The target was a bacterial acyl carrier protein, a small helical protein that carries acyl chains during biosynthesis. The site was a mostly helical surface with hydrophobic side chains bordered by acidic and polar ones, and the binder was a nanobody.

Target sequence: MEIANQVRAFITENFYLDDSFELKDKSSLLDTGVVDSTGMLELIAHIEGAFDIEIDDDEMIPENLDSIASAADFVKKKLAEKS

Starting nanobody: QVQLQESGGGLVQAGGSLRLSCTTSGLELSDYLLSWFRQAPGEEREFVGAIRGRSGRTDYADSVKGRFTISRDNAKNTFYLQMNSLKTEDTAVYYCAAGRGILAFRVSAYDYWGQGTQVTVSS

Predicted complex (target, then binder):
Amino acid sequence: MEIANQVRAFITENFYLDDSFELKDKSSLLDTGVVDSTGMLELIAHIEGAFDIEIDDDEMIPENLDSIASAADFVKKKLAEKS
Amino acid sequence: QVQLQESGGGLVQAGGSLRLSCTTSGLELSDYLLSWFRQAPGEEREFVGAIRGRSGRTDYADSVKGRFTISRDNAKNTFYLQMNSLKTEDTAVYYCAAGRGILAFRVSAYDYWGQGTQVTVSS
């Protein structure tokens, strides 16, 4: 929940969202067009910095990063592995 | 079992148009990021553009934006590269690719590659 809120805040601050558009936690960031590939690279860099984790190339898949919910779950997993 | 095959390459004059096809088998296009790359002699593979199979959203390299269009026909398991206003600089071997990565411009995003088709643009 706290991680998901931080991810949502970054997206809403850095990418354009129509006032009528509702970005749900499970919405695909890429399929909805909220984030394109360049924007996804920026999101990954933000996540690495904000949570002090490293995301490997083979982890850059939709199951890990293509929604607020998926990204939050992925960050939780990476933080658990860190300690 | 997964196979990608390019077709439609050839010789074309500058300013002309050409349409490439990538016929696929063994995959469901709606689950994949689908892309075109190209490689001129002595150069690294260069990203041209991509389409998300589910949504149809596209990304393009700056060098081709406004001239090239990617589309797909999920029912035919085929996606396309329409190339207009061709320049001699577009001469290359063109590859189609499909993968589950999220960063369209990275080669590492793609699990499957075609064998390539030559496009030659003459002045």

Numbering runs sequentially along each chain and follows no antibody scheme. All structures and outcomes here were computed, and none was confirmed by experiment.

In the starting model, the nanobody's CDR2 lay along target residues L30 to G33 and reached S37. In CDR3, I102 and L103 covered the target's hydrophobic patch of L30, M40, L41, I44, M60, I61 and L65, while R106 formed a salt bridge with target D57. Each design was compared with the parent sequence, meaning the best one up to that point. Substitutions are always on the nanobody.

Swapped into the parent sequence, S108->A in CDR3 did not appreciably alter predicted binding. The serine had only grazed target D57, and the alanine rested against it. The hydroxyl apparently contributed little in this setting, and the parent was kept.

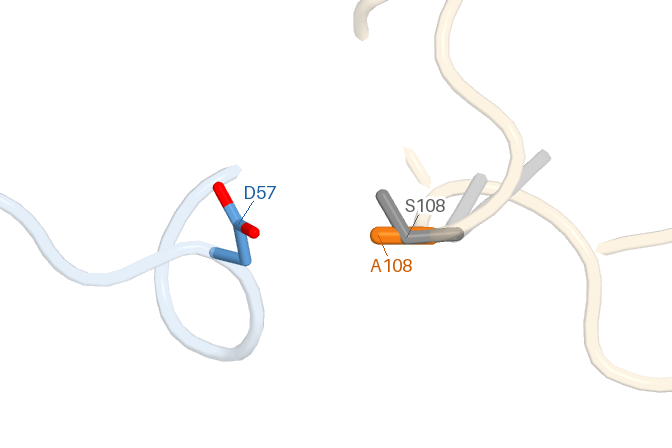
S108->A beside target D57, with the old side chain in gray, the new one in orange and target residues in blue. These views use one predicted model apiece and draw its polar contacts as dashes; some don't hold up in repeat predictions, and the text doesn't count them.

G101->H in CDR3 was expected to improve binding. Glycine had hardly reached target M60, whereas histidine lay against both M60 and D57 and hydrogen-bonded to the side chain and backbone of D57. Nanobody S108 also gained a hydrogen bond to D57. A ring that can both pack and donate hydrogen bonds plausibly suited this boundary between acidic and hydrophobic surface. This design became the parent sequence.

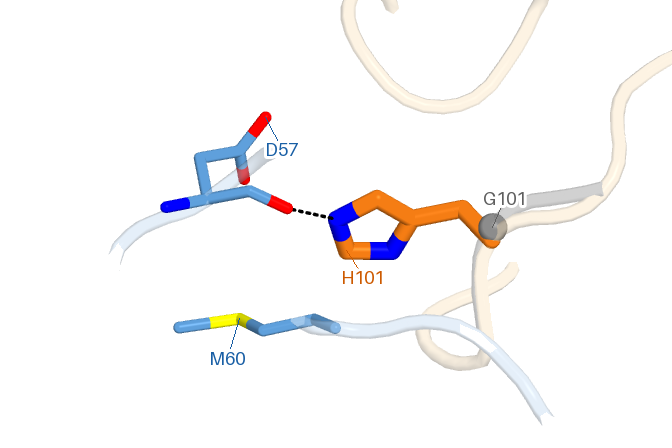
G101->H with target D57 and M60.

With F105->M in CDR3, the predicted affinity fell. Both side chains touched target S37, but nanobody L103 lost its contact with target I44. The rigid aromatic ring may have supported the loop better than a flexible methionine did, and F105 stayed.

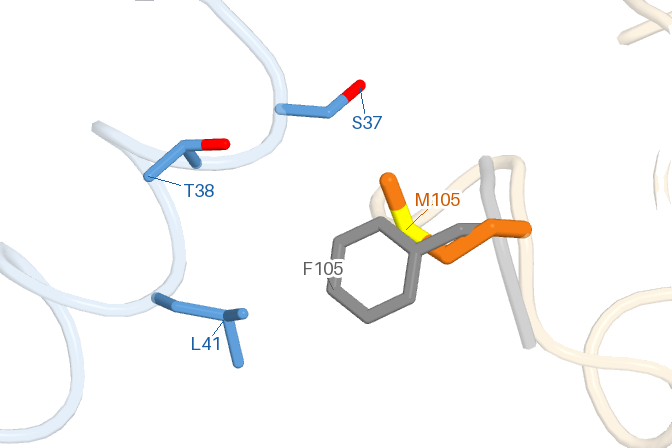
F105->M with target S37, T38 and L41.

The design combining R54->K in CDR2 with A104->L in CDR3 was modelled to bind far worse than the parent. Arginine had only brushed target D31, and lysine made no lasting contact. Leucine leaned on target S37 but lacked alanine's backbone hydrogen bond to it. Elsewhere, nanobody R57 shifted from target T32 toward the L30 backbone, and L103 came off I44. This design alone could not apportion the loss, and it was dropped.

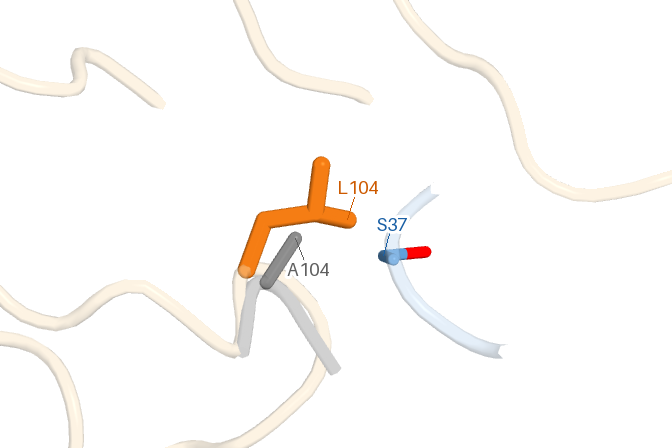
A104->L beside target S37.

Against the parent, D59->V in CDR2 together with F105->H came out weaker in the prediction. Position 59 was at the fringe of target S37 with either residue, while histidine at 105 lost the hold that phenylalanine had on S37. That fitted a preference for phenylalanine, although the valine could also have contributed. Neither was kept.

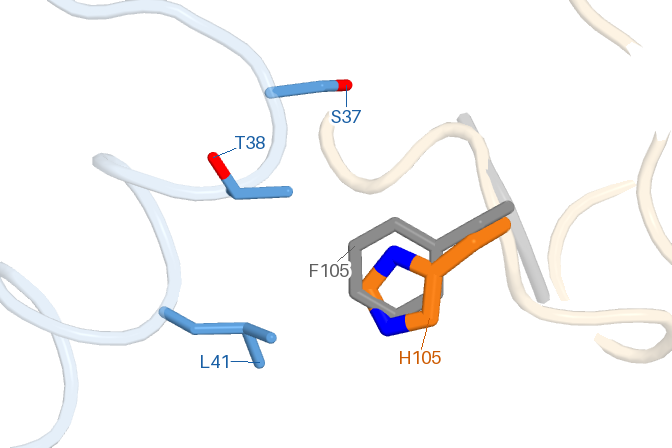
F105->H with target S37, T38 and L41.

Bearing S55->P in CDR2, the nanobody was predicted to bind less strongly. Serine had packed against target D31 and hydrogen-bonded to it, and proline kept no stable contact. The I102 contact with target I44 and the S108 bond to target D57 also disappeared. Proline's restricted backbone may have fitted this turn poorly, so serine remained.

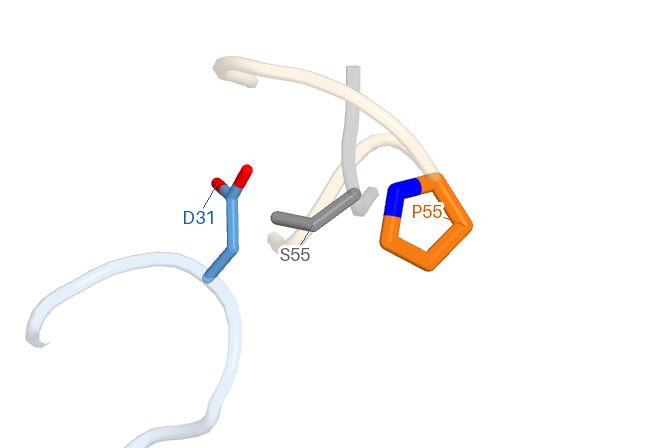
S55->P beside target D31.

Introduced together, R52->Y in CDR2 and A104->S severely impaired predicted binding. In the parent, R52 lay against target L30 and the A104 backbone bonded to target S37. The variant could not be placed on the target reliably, so there were no new contacts to interpret and no way to single out either substitution. It was discarded.

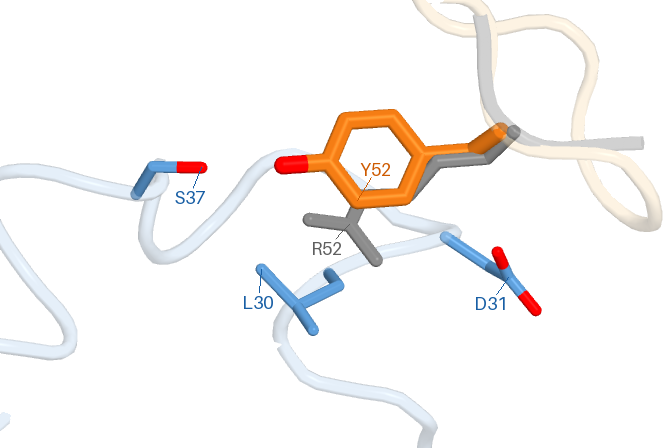
R52->Y with target L30, D31 and S37, the variant overlaid on the parent's pose.

L103->S was expected to weaken binding greatly. Leucine had nestled among target M40, L41 and I44, and with serine the model found no dependable binding arrangement. A short polar side chain would leave that greasy surface uncovered, which probably explained the loss. Leucine was retained.

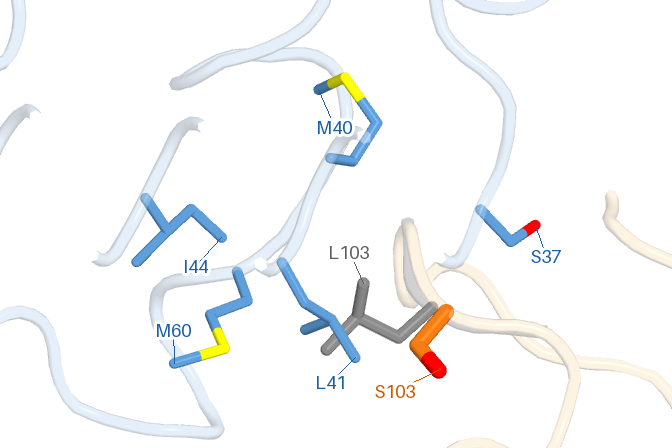
L103->S with target S37, M40, L41, I44 and M60.

With I102->P and L103->M, the computed affinity dropped steeply, and the binding geometry again became uncertain. I102 had spanned the hydrophobic patch and formed a main-chain hydrogen bond with target M60. Proline has no amide hydrogen and restricts the backbone, so it could have disrupted that pairing, but the methionine's share was unknown. The parent stood.

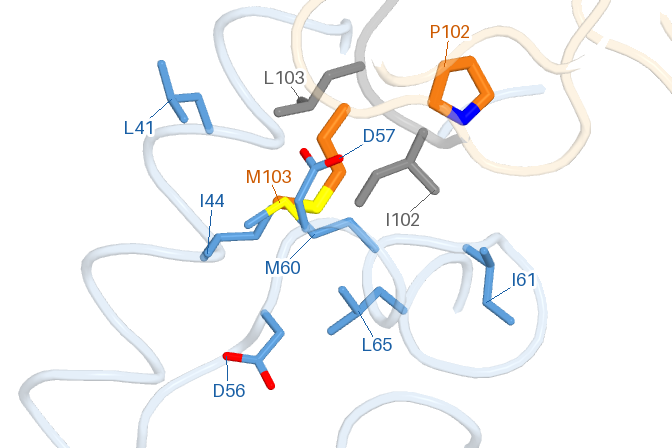
I102->P and L103->M with target L41, I44, D56, D57, M60, I61 and L65, the variant overlaid on the parent's pose.

On its own, A104->L was modelled to bind far worse than the parent. Side-chain contact with target S37 again replaced the backbone hydrogen bond, while nanobody R57 let go of target T32 and S108 lost its bond to target D57. Changes on both sides of the interface suggested that the bulky leucine nudged the whole nanobody out of position. It was not kept, and it could have accounted for the earlier loss without any help from R54->K.

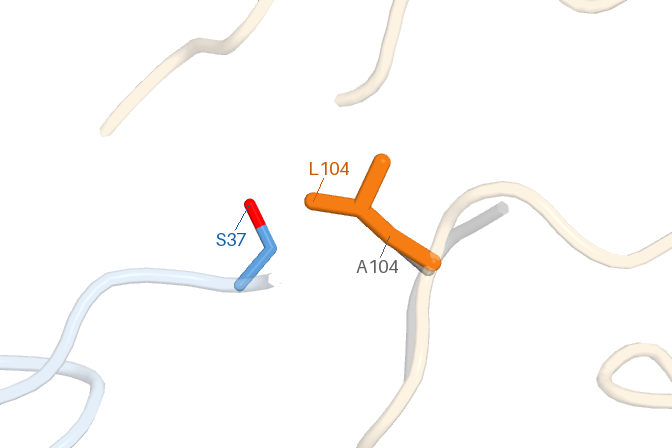
A104->L beside target S37.

R57->H in CDR2 plus A104->N was far weaker than the parent in the prediction. The long arginine had run along target D31, T32 and G33 and bonded to the T32 backbone. Histidine has less reach, and asparagine added bulk next to target S37, so either could have been responsible. The modelled complex was too uncertain to show new contacts, and both were left behind.

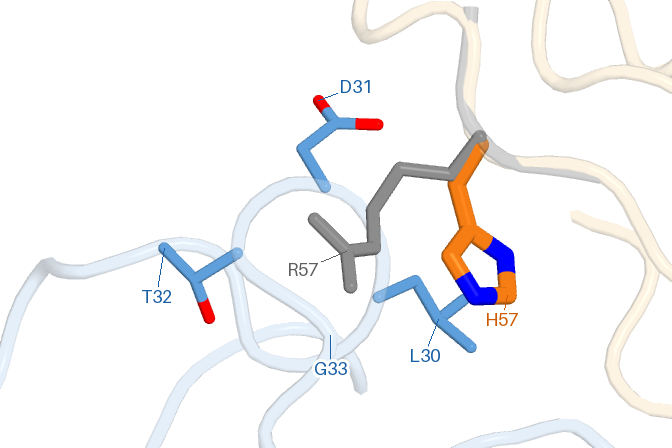
R57->H with target L30, D31, T32 and G33, the variant overlaid on the parent's pose.

Carrying R106->N, the nanobody had a lower predicted affinity. The salt bridge to target D57 vanished, and the shorter, neutral asparagine found no consistent partner. This acidic edge appeared to reward a long, positively charged side chain, so R106 stayed.

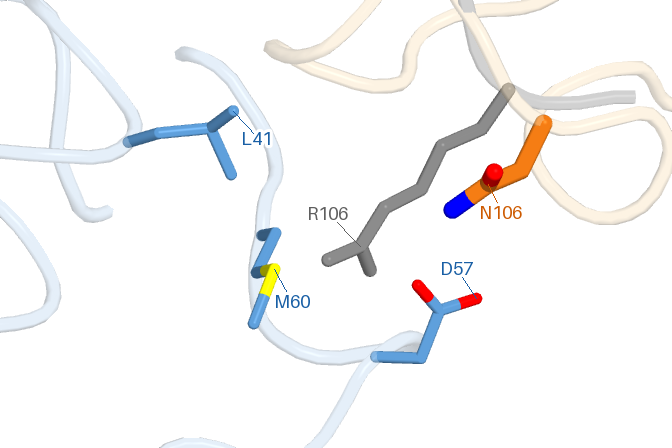
R106->N with target L41, D57 and M60.

Placed in the parent sequence, A104->P boosted predicted binding. Proline packed against target S37 in place of the backbone hydrogen bond, and nanobody R52 picked up a hydrogen bond to S37, although S55 lost its bond to target D31. Since proline and leucine both gave up the backbone bond, its loss alone could not explain leucine's result. More likely, the compact ring fitted where leucine did not, and it may also have stiffened CDR3 in a useful shape. This design became the new parent.

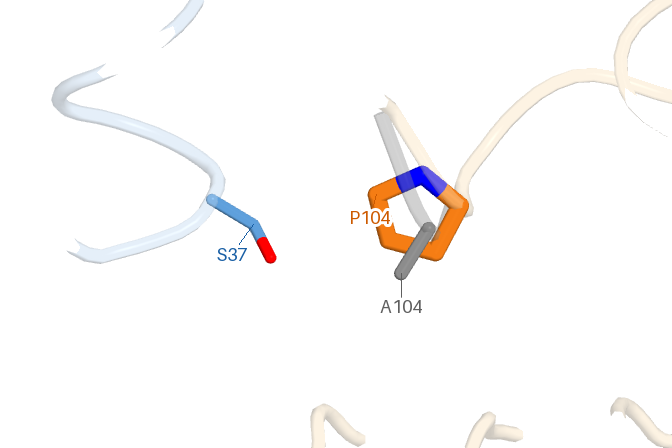
A104->P beside target S37.

S55->E was expected to leave binding about as it was. Glutamate lay against target D31 much as serine had, while R52 lost its bond to target S37 and I102 lost contact with target I44 and P62. An acid next to an aspartate might have seemed costly, but this position tolerated it. The parent was unchanged.

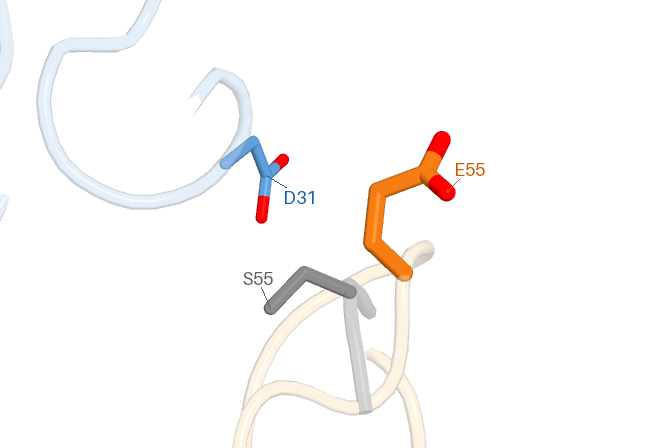
S55->E beside target D31.

With L103->F, the predicted affinity fell sharply. Phenylalanine still touched target M40, L41 and I44 and reached M60 as well, while I102 lost I44 and the CDR2 contacts rearranged. The contacts alone did not explain so large a drop, though the broad ring may have been too big to seat well. Leucine stayed.

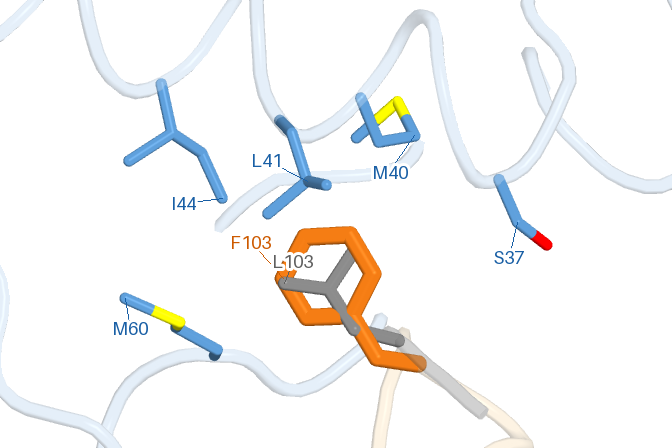
L103->F with target S37, M40, L41, I44 and M60.

The R54->P design was modelled to bind about as well as the parent. Arginine had rested on target D31 without forming a salt bridge, and proline only skimmed it. The side chain at 54 therefore seemed to matter little, and the substitution was not carried forward.

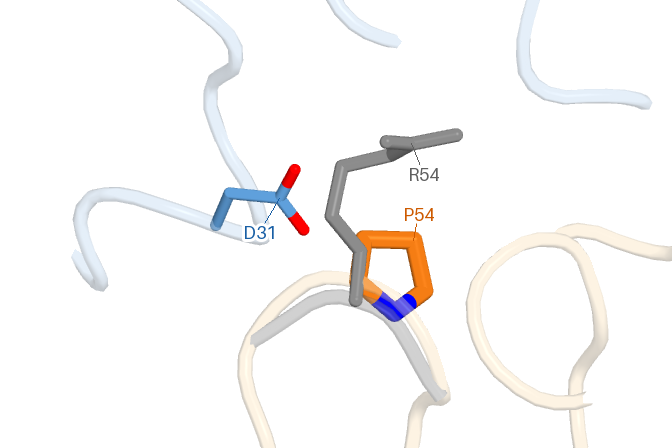
R54->P beside target D31.

Relative to the parent, L103->E was much weaker in the prediction. Glutamate kept contact with target L41 but lost M40 and I44. Putting a carboxylate against hydrophobic side chains probably cost both packing and solvation, and it was discarded. Together with serine and phenylalanine, this pointed to a position that was selective for size as well as hydrophobicity.

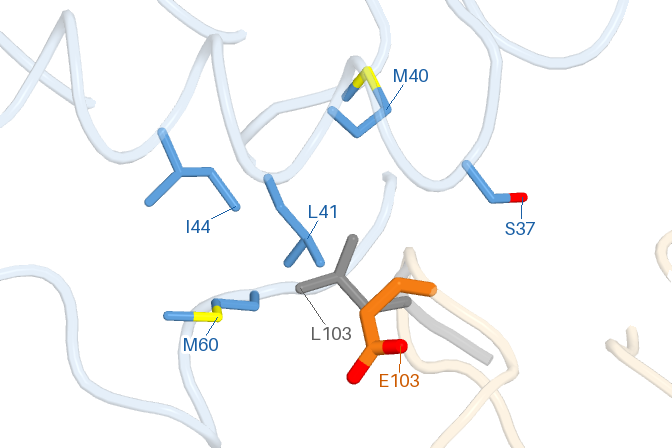
L103->E with target S37, M40, L41, I44 and M60.

Bearing S55->E and I102->V, the nanobody was predicted to bind more strongly. Valine kept the main-chain bond to target M60 and most of isoleucine's hydrophobic contacts, trading I44 for M40. E55 made a backbone hydrogen bond to target D31 despite the nearby like charges. R54 gained a backbone bond to D31 too, and H101 bonded to the M60 backbone, while R52 lost its bond to S37. Because S55->E alone had made little difference on the same parent, the gain probably came from valine or from the combination, perhaps because the shorter side chain let both loops settle closer. Both substitutions were kept.

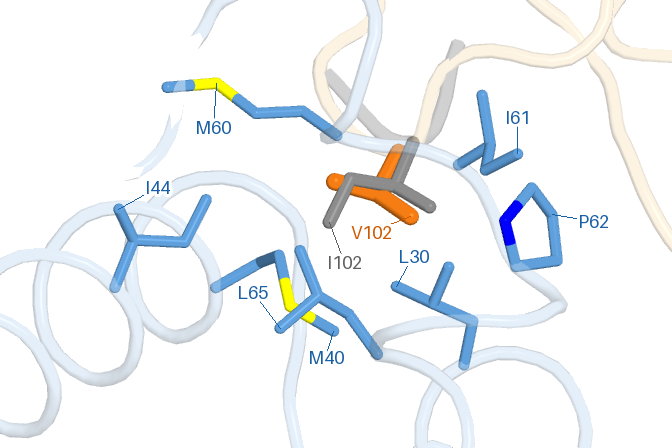
I102->V with target L30, M40, I44, M60, I61, P62 and L65.

That design was the best overall, carrying S55->E, G101->H, I102->V and A104->P. It was predicted to bind far better than the starting nanobody, with a confidently modelled interface that also included a salt bridge from nanobody R100 to target E63.

Final nanobody: QVQLQESGGGLVQAGGSLRLSCTTSGLELSDYLLSWFRQAPGEEREFVGAIRGREGRTDYADSVKGRFTISRDNAKNTFYLQMNSLKTEDTAVYYCAAGRHVLPFRVSAYDYWGQGTQVTVSS

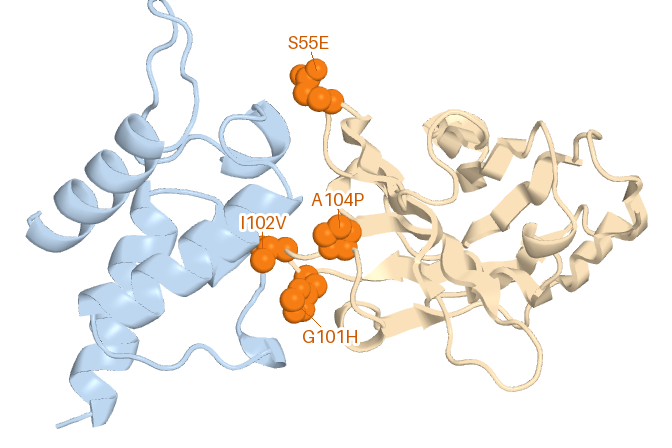
The whole final complex, with the target in pale blue, the nanobody in pale orange and the side chains that differ from the start as orange spheres.

For this target, the predictions favored an aliphatic core in CDR3: a β-branched residue at nanobody position 102 with its backbone paired to target M60, and leucine at 103 against target M40, L41 and I44. Beside target S37, they favored a compact proline at 104 and phenylalanine at 105. Target D57 was best served by histidine at 101 and arginine at 106. In CDR2, R52 and R57 lined the target's L30 to G33 stretch, though neither was tested alone, while 54 accepted proline and 55 accepted glutamate. The choices to avoid, by these predictions, were small polar, charged or bulky aromatic residues at 103, a large side chain such as leucine at 104, proline at 55, and giving up the salt bridge at 106.